The starting design was a 124-residue nanobody that sat against strands and loops of a MoaF-like domain-containing protein, using CDR1, CDR3 and part of its framework. Every structure described here, and every gain, loss or tie, was computed rather than measured.

Target sequence: MDIIGKNFQVQFGETRAILTFQSETTLSFSIKEIEGKAVETSETVQVKLTELRPRLYLVTWKEKNGNTVSQVQDYELGVVYSNWTTPDGELKSLKGTLSKV

Starting design: EVQLVESGGRLVRTGGSLRLSCAASGFPFGYFGMGWFRQAPGKEREVVAAIDPGGSTTWHADFVKGRFTISRDNAKNTVYLQMNSLKPEDTAVYYCAASVDDTSLPDEENYVYWGQGTQVTVSS

Modelled complex:
Amino acid sequence: MDIIGKNFQVQFGETRAILTFQSETTLSFSIKEIEGKAVETSETVQVKLTELRPRLYLVTWKEKNGNTVSQVQDYELGVVYSNWTTPDGELKSLKGTLSKV
Amino acid sequence: EVQLVESGGRLVRTGGSLRLSCAASGFPFGYFGMGWFRQAPGKEREVVAAIDPGGSTTWHADFVKGRFTISRDNAKNTVYLQMNSLKPEDTAVYYCAASVDDTSLPDEENYVYWGQGTQVTVSS
């Protein structure tokens, strides 16, 4: 896959992270900004990656904090749709941009 | 609005136990490290214990090691400090705080959200 080993920025308003697929099953993320506040938090997660079309993927994972994340990542159009479910049951759905760093 | 609200501080006897709670709201709690700090009258504020966003990595100051335990429950957006074998020297206002950088858990400079504090008093 042509995305593996490359750094991509996702931006949802004032929330920003760098994503790197280490393999088809492993993703590292590094969050740089949350709701306008600069942060430094990262994690490497196991992912389920599904190719929906060339350069369009459904990606799902669990995080150590108990969140579950599902994203549709469109590398052709440079957009990402992301759903987060927190351990207390809240759901957040956001659309953002996806770009190579 | 970000809020960190501590509770559970009270008067206890030397050797007693106490659990502090800190309820968090208004920010994505699971992406922040958390810490407990304390300040006794006439002393500088000092870090007591800290915990990473996932809850698996903790740090405790030497003066509380073996006696105090930090934990968190991300389903309840709450961080705890279990305090055992309390001494008069533990008397202080205890503060809950949230960190933007989990690579140096005890570094106070990384803590950007702070609670108002809860008083713990340990009597002889």

Numbered sequentially rather than by an antibody scheme, the binder's Tyr31 lay in CDR1, packed against target Ile31, Ile34 and Glu63 and hydrogen-bonded to Glu63, Asn67 and Trp84. Binder Pro28 and Phe32 also rested on target Ile34. CDR3 ran along the target from Lys37 to Thr41, while the framework reached target Asn65, Pro87 and Asp88.

According to the structural model, the first trial, Tyr31Trp with Asp102His, greatly decreased binding relative to the start, which served as the baseline. The variant could not be placed reliably. It had replaced both the hydrogen-bonding tyrosine and the CDR3 aspartate that bonded to target Thr41, so either mutation could have been responsible.

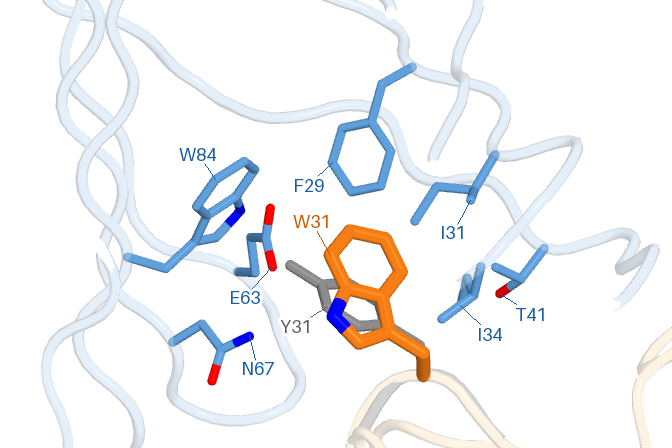
Tyr31Trp is overlaid on the baseline pose, with the old side chain gray, the new one orange, and target residues including Ile34, Glu63 and Trp84 blue. The close-ups each come from a single predicted structure, whose polar contacts are dashed; the description keeps to bonds found in a majority of the models.

The variant with Tyr31Phe and Asp102His lost much of its predicted affinity and had no dependable pose. Phenylalanine kept the ring and dropped only the hydroxyl, but the accompanying histidine prevented a clean reading.

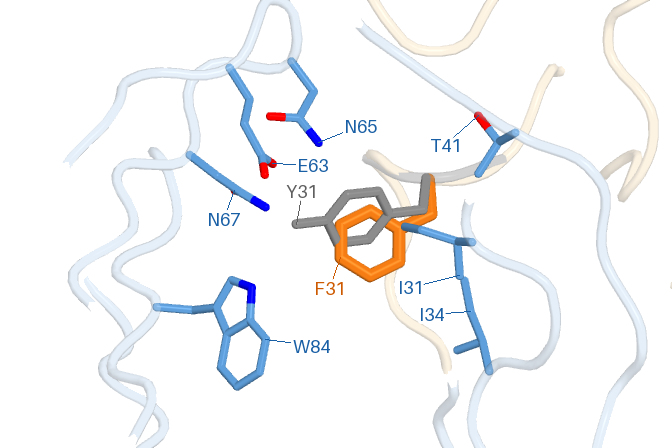
Tyr31Phe is overlaid near target Glu63, Asn67 and Trp84.

With Tyr31Ile and Gly54Pro installed, the nanobody was expected to be a far inferior binder. Its placement was uncertain. Isoleucine offered neither ring nor hydroxyl, and proline may have strained CDR2, where glycine had only grazed target Lys64 and Asn65.

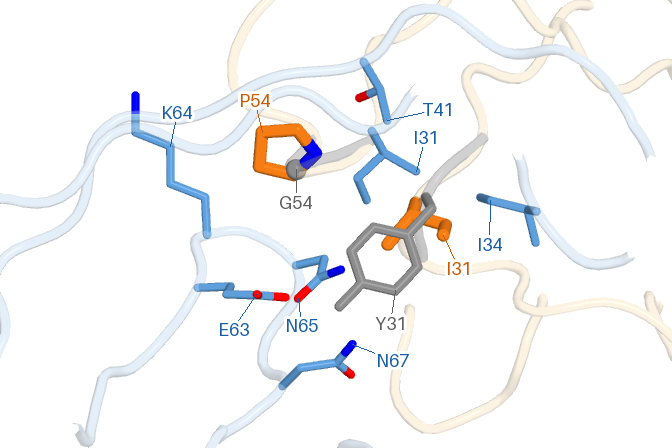
Tyr31Ile and Gly54Pro are overlaid near target Ile34, Lys64 and Asn65.

For Tyr31Trp with Gly54Tyr, computed affinity fell steeply from the baseline. Both mutations added aromatic bulk near the target, so crowding was plausible, though there was no trustworthy complex to confirm it.

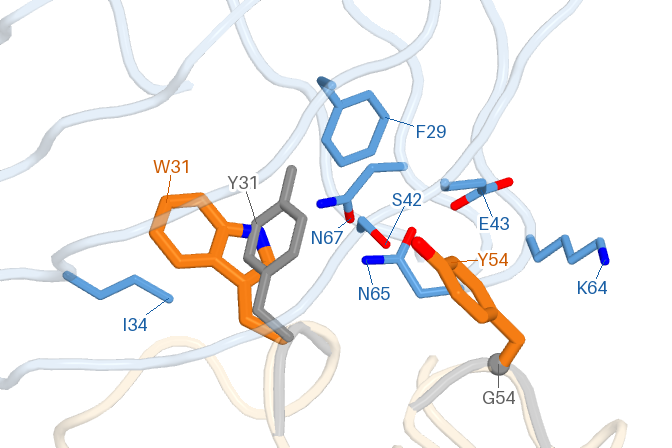
Tyr31Trp and Gly54Tyr are overlaid near target Ile34, Glu43 and Lys64.

Pairing Tyr31Asp with Asp101Ser gave a binder predicted to be much looser than the baseline, with no clear docking position. The first mutation put a charge where a ring had met target isoleucines, and the second shortened a CDR3 side chain that had leaned on target Glu40.

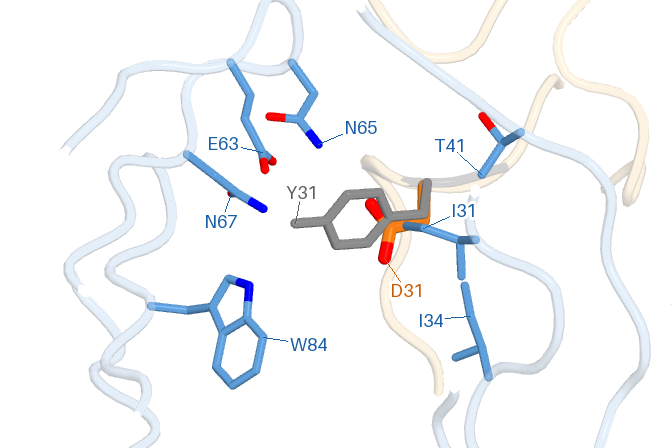
Tyr31Asp is overlaid near target Ile31, Ile34 and Glu63.

With Phe29Leu and Pro53Arg, modelled binding held about steady. Binder position 29 made no lasting target contact in either form. In CDR2, Pro53 had only brushed the target, whereas arginine formed a salt bridge with target Glu43, hydrogen-bonded to the Ser42 backbone and lay against Lys64. The pose shifted, however: binder Tyr31 reached target Phe29 but lost Ile34 and Trp84, and binder Pro28 left target Glu35. Gains and losses may have cancelled, and the start remained the baseline.

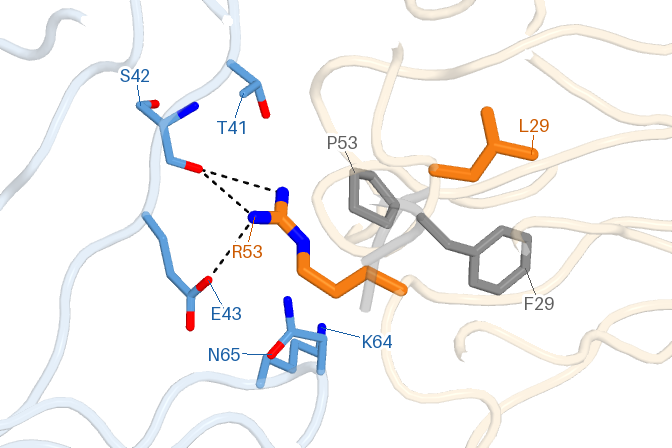
Pro53Arg and Phe29Leu are shown with target Ser42, Glu43 and Lys64.

In the model, Val100Ala increased binding, and it became the baseline. This CDR3 residue gave up packing against target Lys37 but kept Val39 and its backbone hydrogen bond with Glu40, while binder Asp102 gained packing on target Thr41. The smaller side chain may have let the loop settle closer.

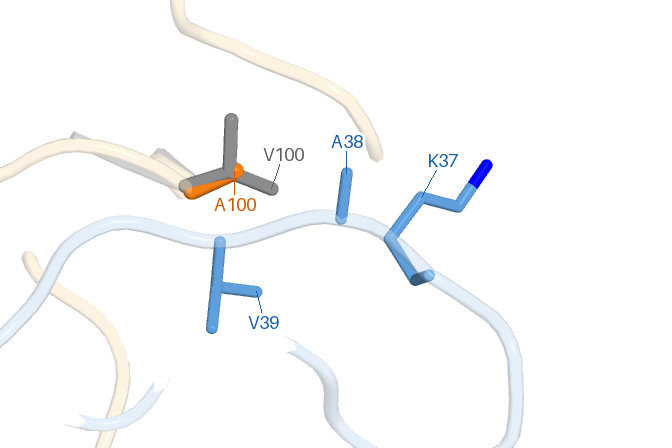
Val100Ala is shown beside target Lys37, Ala38 and Val39.

The Phe27Lys variant suffered a large loss of predicted affinity and could not be positioned with confidence. Binder Phe27 had only skimmed target Glu35, so its contacts did not explain the loss. The ring may instead have supported the shape of CDR1.

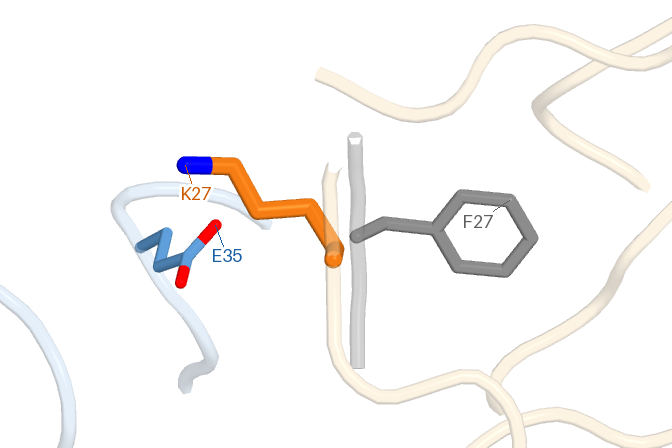
Phe27Lys is overlaid near target Glu35.

With Ser56Asp and Val112Ile installed, the design was predicted to be a superior binder, and both were carried forward. In CDR2, Ser56 had made no consistent contact, whereas aspartate just reached target Lys64, suggesting a charge attraction. In CDR3, both position 112 and Tyr113 lost their packing against target Lys37. Neither mutation could be credited alone.

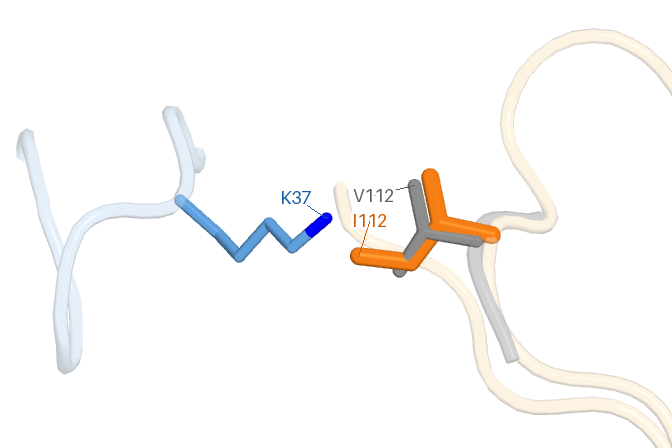
Val112Ile is shown with target Lys37.

For Gly54His with Asp102Tyr, computed affinity dropped far below the baseline. His54 packed against target Lys64, and Tyr102 kept the contacts with target Thr41 but lost a backbone hydrogen bond that Asp102 by then made with target Glu40. Binder Tyr31 gained packing on target Thr41, while binder Pro28 lost target Glu35. The bulkier pair may have disturbed how the loops sat.

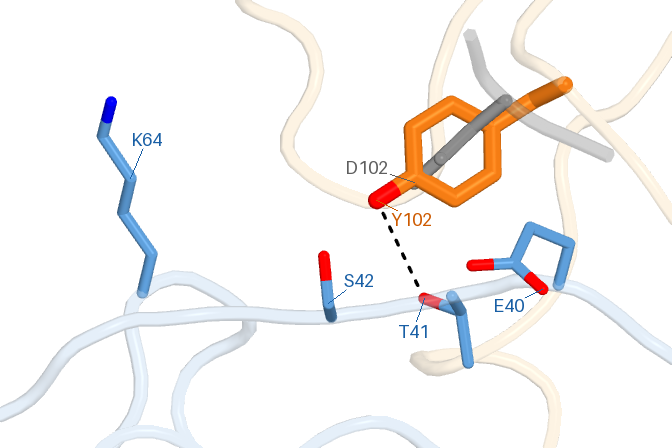
Asp102Tyr is shown with target Glu40, Thr41, Ser42 and Lys64.

Phe27His left the binder looser than the baseline in the prediction. Like phenylalanine, histidine hardly met target Glu35, although binder Glu1 gained a backbone hydrogen bond there. The cost appeared to be indirect: binder Phe32 came off target Val39, and binder Asp102 lost its backbone bond to target Glu40 and its packing on Thr41.

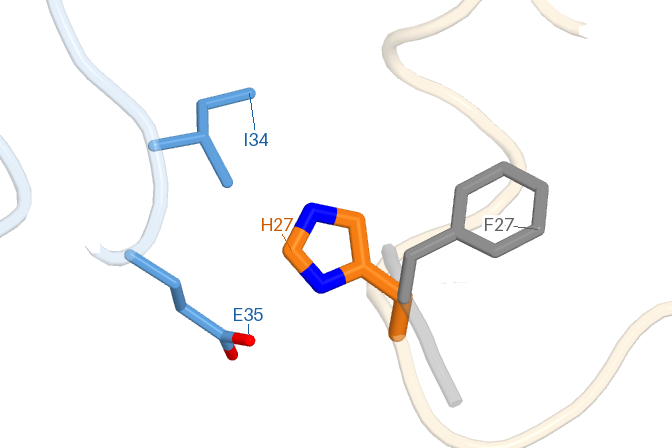
Phe27His is shown near target Ile34 and Glu35.

With Ala100His, predicted binding weakened. Histidine retained the contacts with target Val39 and Glu40 and added a hydrogen bond to the Ala38 backbone. Those contacts did not account for the decline, though it fitted a preference for a small residue here.

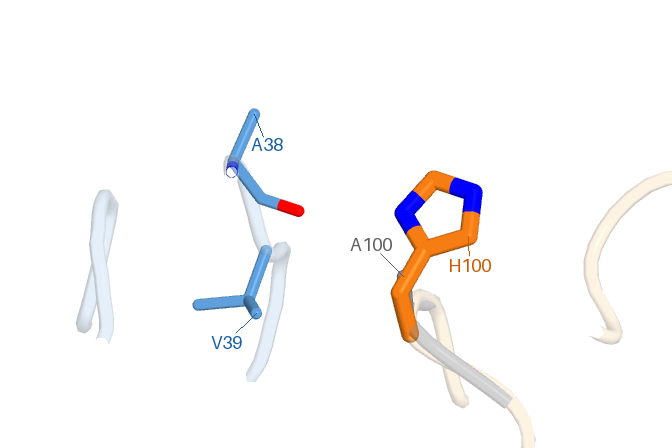
Ala100His is shown beside target Ala38 and Val39.

According to the model, Asp56Lys decreased binding. The light contact with target Lys64 disappeared, as might be expected when two positive charges repel. This supported a role for charge at binder position 56 without showing that aspartate alone had produced the earlier gain.

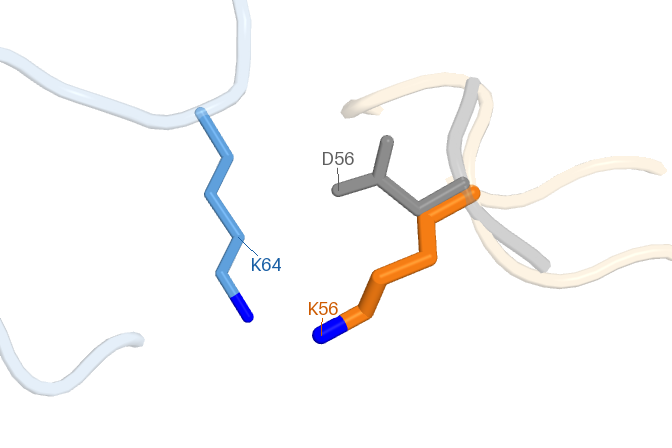
Asp56Lys is shown with target Lys64.

The single Tyr31Phe variant lost a great deal of computed affinity and yielded no reliable pose. This trial isolated the hydroxyl, implying that the tyrosine's hydrogen bonding among target Glu63, Asn67 and Trp84 was central and that a ring alone was insufficient.

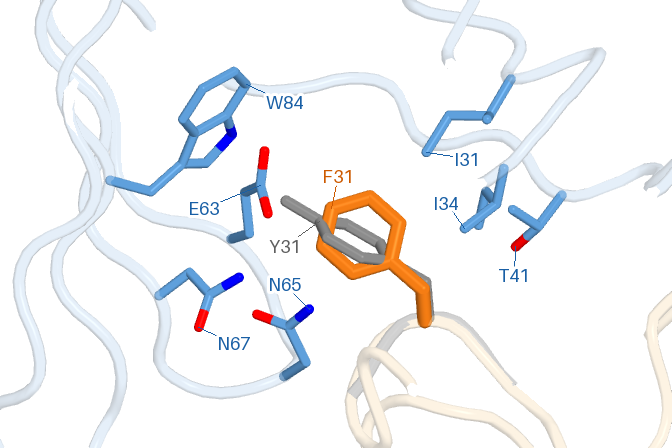
Tyr31Phe is overlaid among target Ile34, Glu63, Asn67 and Trp84.

With Tyr31Thr in place, the nanobody was expected to bind far more poorly, and its position was unresolved. Threonine had a hydroxyl but was probably too short to reach the same partners or cover the target isoleucines.

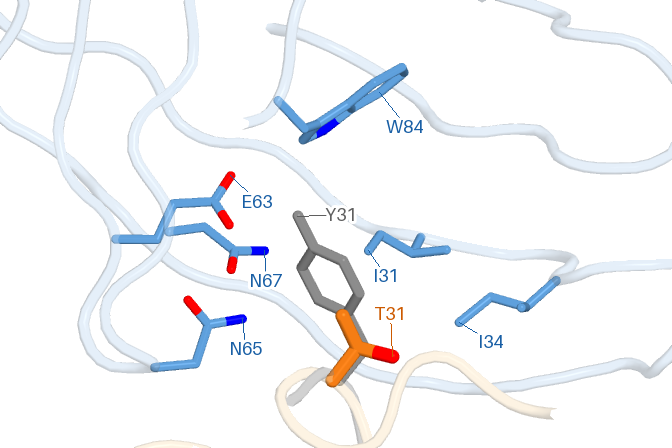
Tyr31Thr is overlaid near target Ile31, Ile34 and Asn67.

For Pro28Tyr with Gly54Asp, predicted affinity fell sharply, and no convincing complex emerged. Proline had rested on target Ile34 and Glu35, and glycine had lain at the edge of target Lys64 and Asn65. Both residue types have unusual backbone preferences, so either replacement could have reshaped a loop.

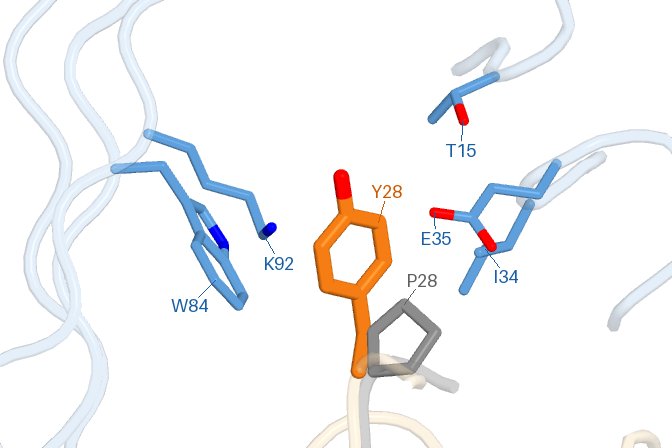
Pro28Tyr is shown with target Ile34, Glu35 and Trp84.

Ala100Ile was modelled as much looser than the baseline. Isoleucine preserved the contacts with target Val39 and Glu40, but binder Asp102 lost its hold on target Thr41, which gained a backbone hydrogen bond with binder Tyr31. A large branched side chain may have displaced the neighboring part of CDR3, consistent with alanine also outperforming valine.

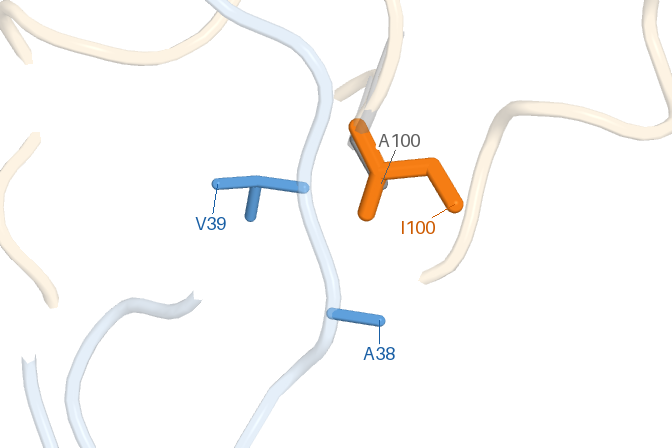
Ala100Ile is shown beside target Ala38 and Val39.

With Phe32Tyr, computed binding weakened severely. The ring still lay against target Ile34 and Val39, so the contacts gave no direct explanation. The added hydroxyl may have been costly in these nonpolar surroundings.

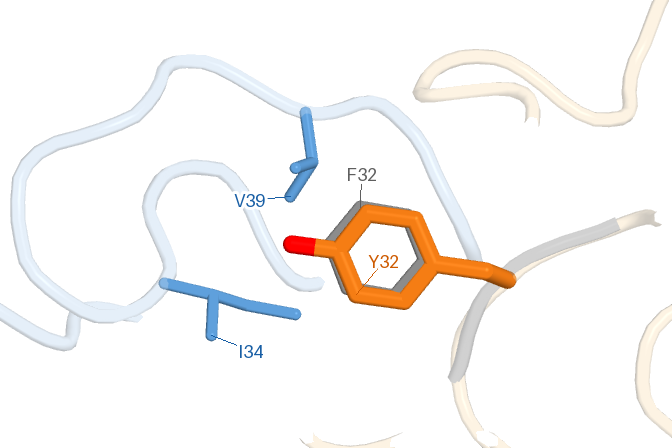
Phe32Tyr is shown with target Ile34 and Val39.

By the structural model, Pro53Thr increased binding, and it was kept. Threonine, like proline, made only glancing contact with target Thr41 and Asn65, now extending to Lys64. Binder Tyr31 gained a backbone hydrogen bond with target Thr41 as binder Asp102 lost its own bond there, and binder Tyr113 returned to target Lys37. Releasing proline's constraint may have let the loops adjust.

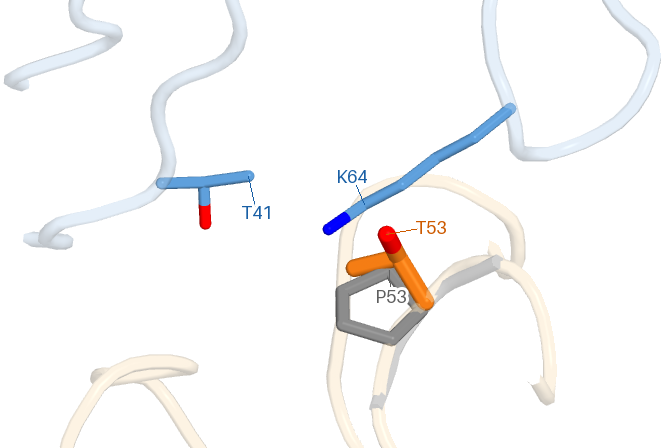
Pro53Thr is shown with target Thr41 and Lys64.

The best design overall carried Pro53Thr, Ser56Asp, Val100Ala and Val112Ile and was predicted to bind far better than the start. In its confidently modelled interface, binder Asp52 formed a salt bridge with target Lys64, and binder Ile112 joined Tyr113 against target Lys37.

Final design: EVQLVESGGRLVRTGGSLRLSCAASGFPFGYFGMGWFRQAPGKEREVVAAIDTGGDTTWHADFVKGRFTISRDNAKNTVYLQMNSLKPEDTAVYYCAASADDTSLPDEENYIYWGQGTQVTVSS

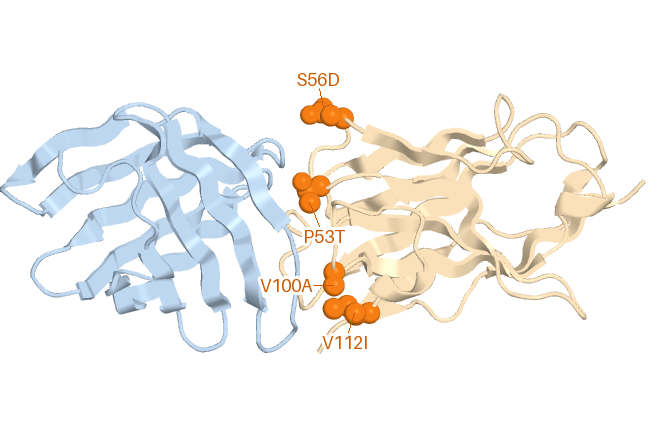
The final complex is shown with the target pale blue, the binder pale orange and the side chains changed from the start as orange spheres.

The predictions favored a binder anchored by CDR1, with tyrosine at 31 supplying a ring for target Ile31 and Ile34 and hydrogen bonds for Glu63, Asn67 and Trp84. Phenylalanine was preferred at binder positions 27 and 32. CDR3 did best with a small alanine at 100 and its backbone paired with target Glu40. Near target Lys64, CDR2 did best with threonine at 53 and an acidic rather than basic residue at 56. The changes to avoid were replacing Tyr31, adding polarity at 27 or 32, and adding bulk at 100. Binder Pro28, Gly54, Asp101 and Asp102 were changed only in unfavorable pairs, so keeping them looked prudent, although their individual roles remained untested.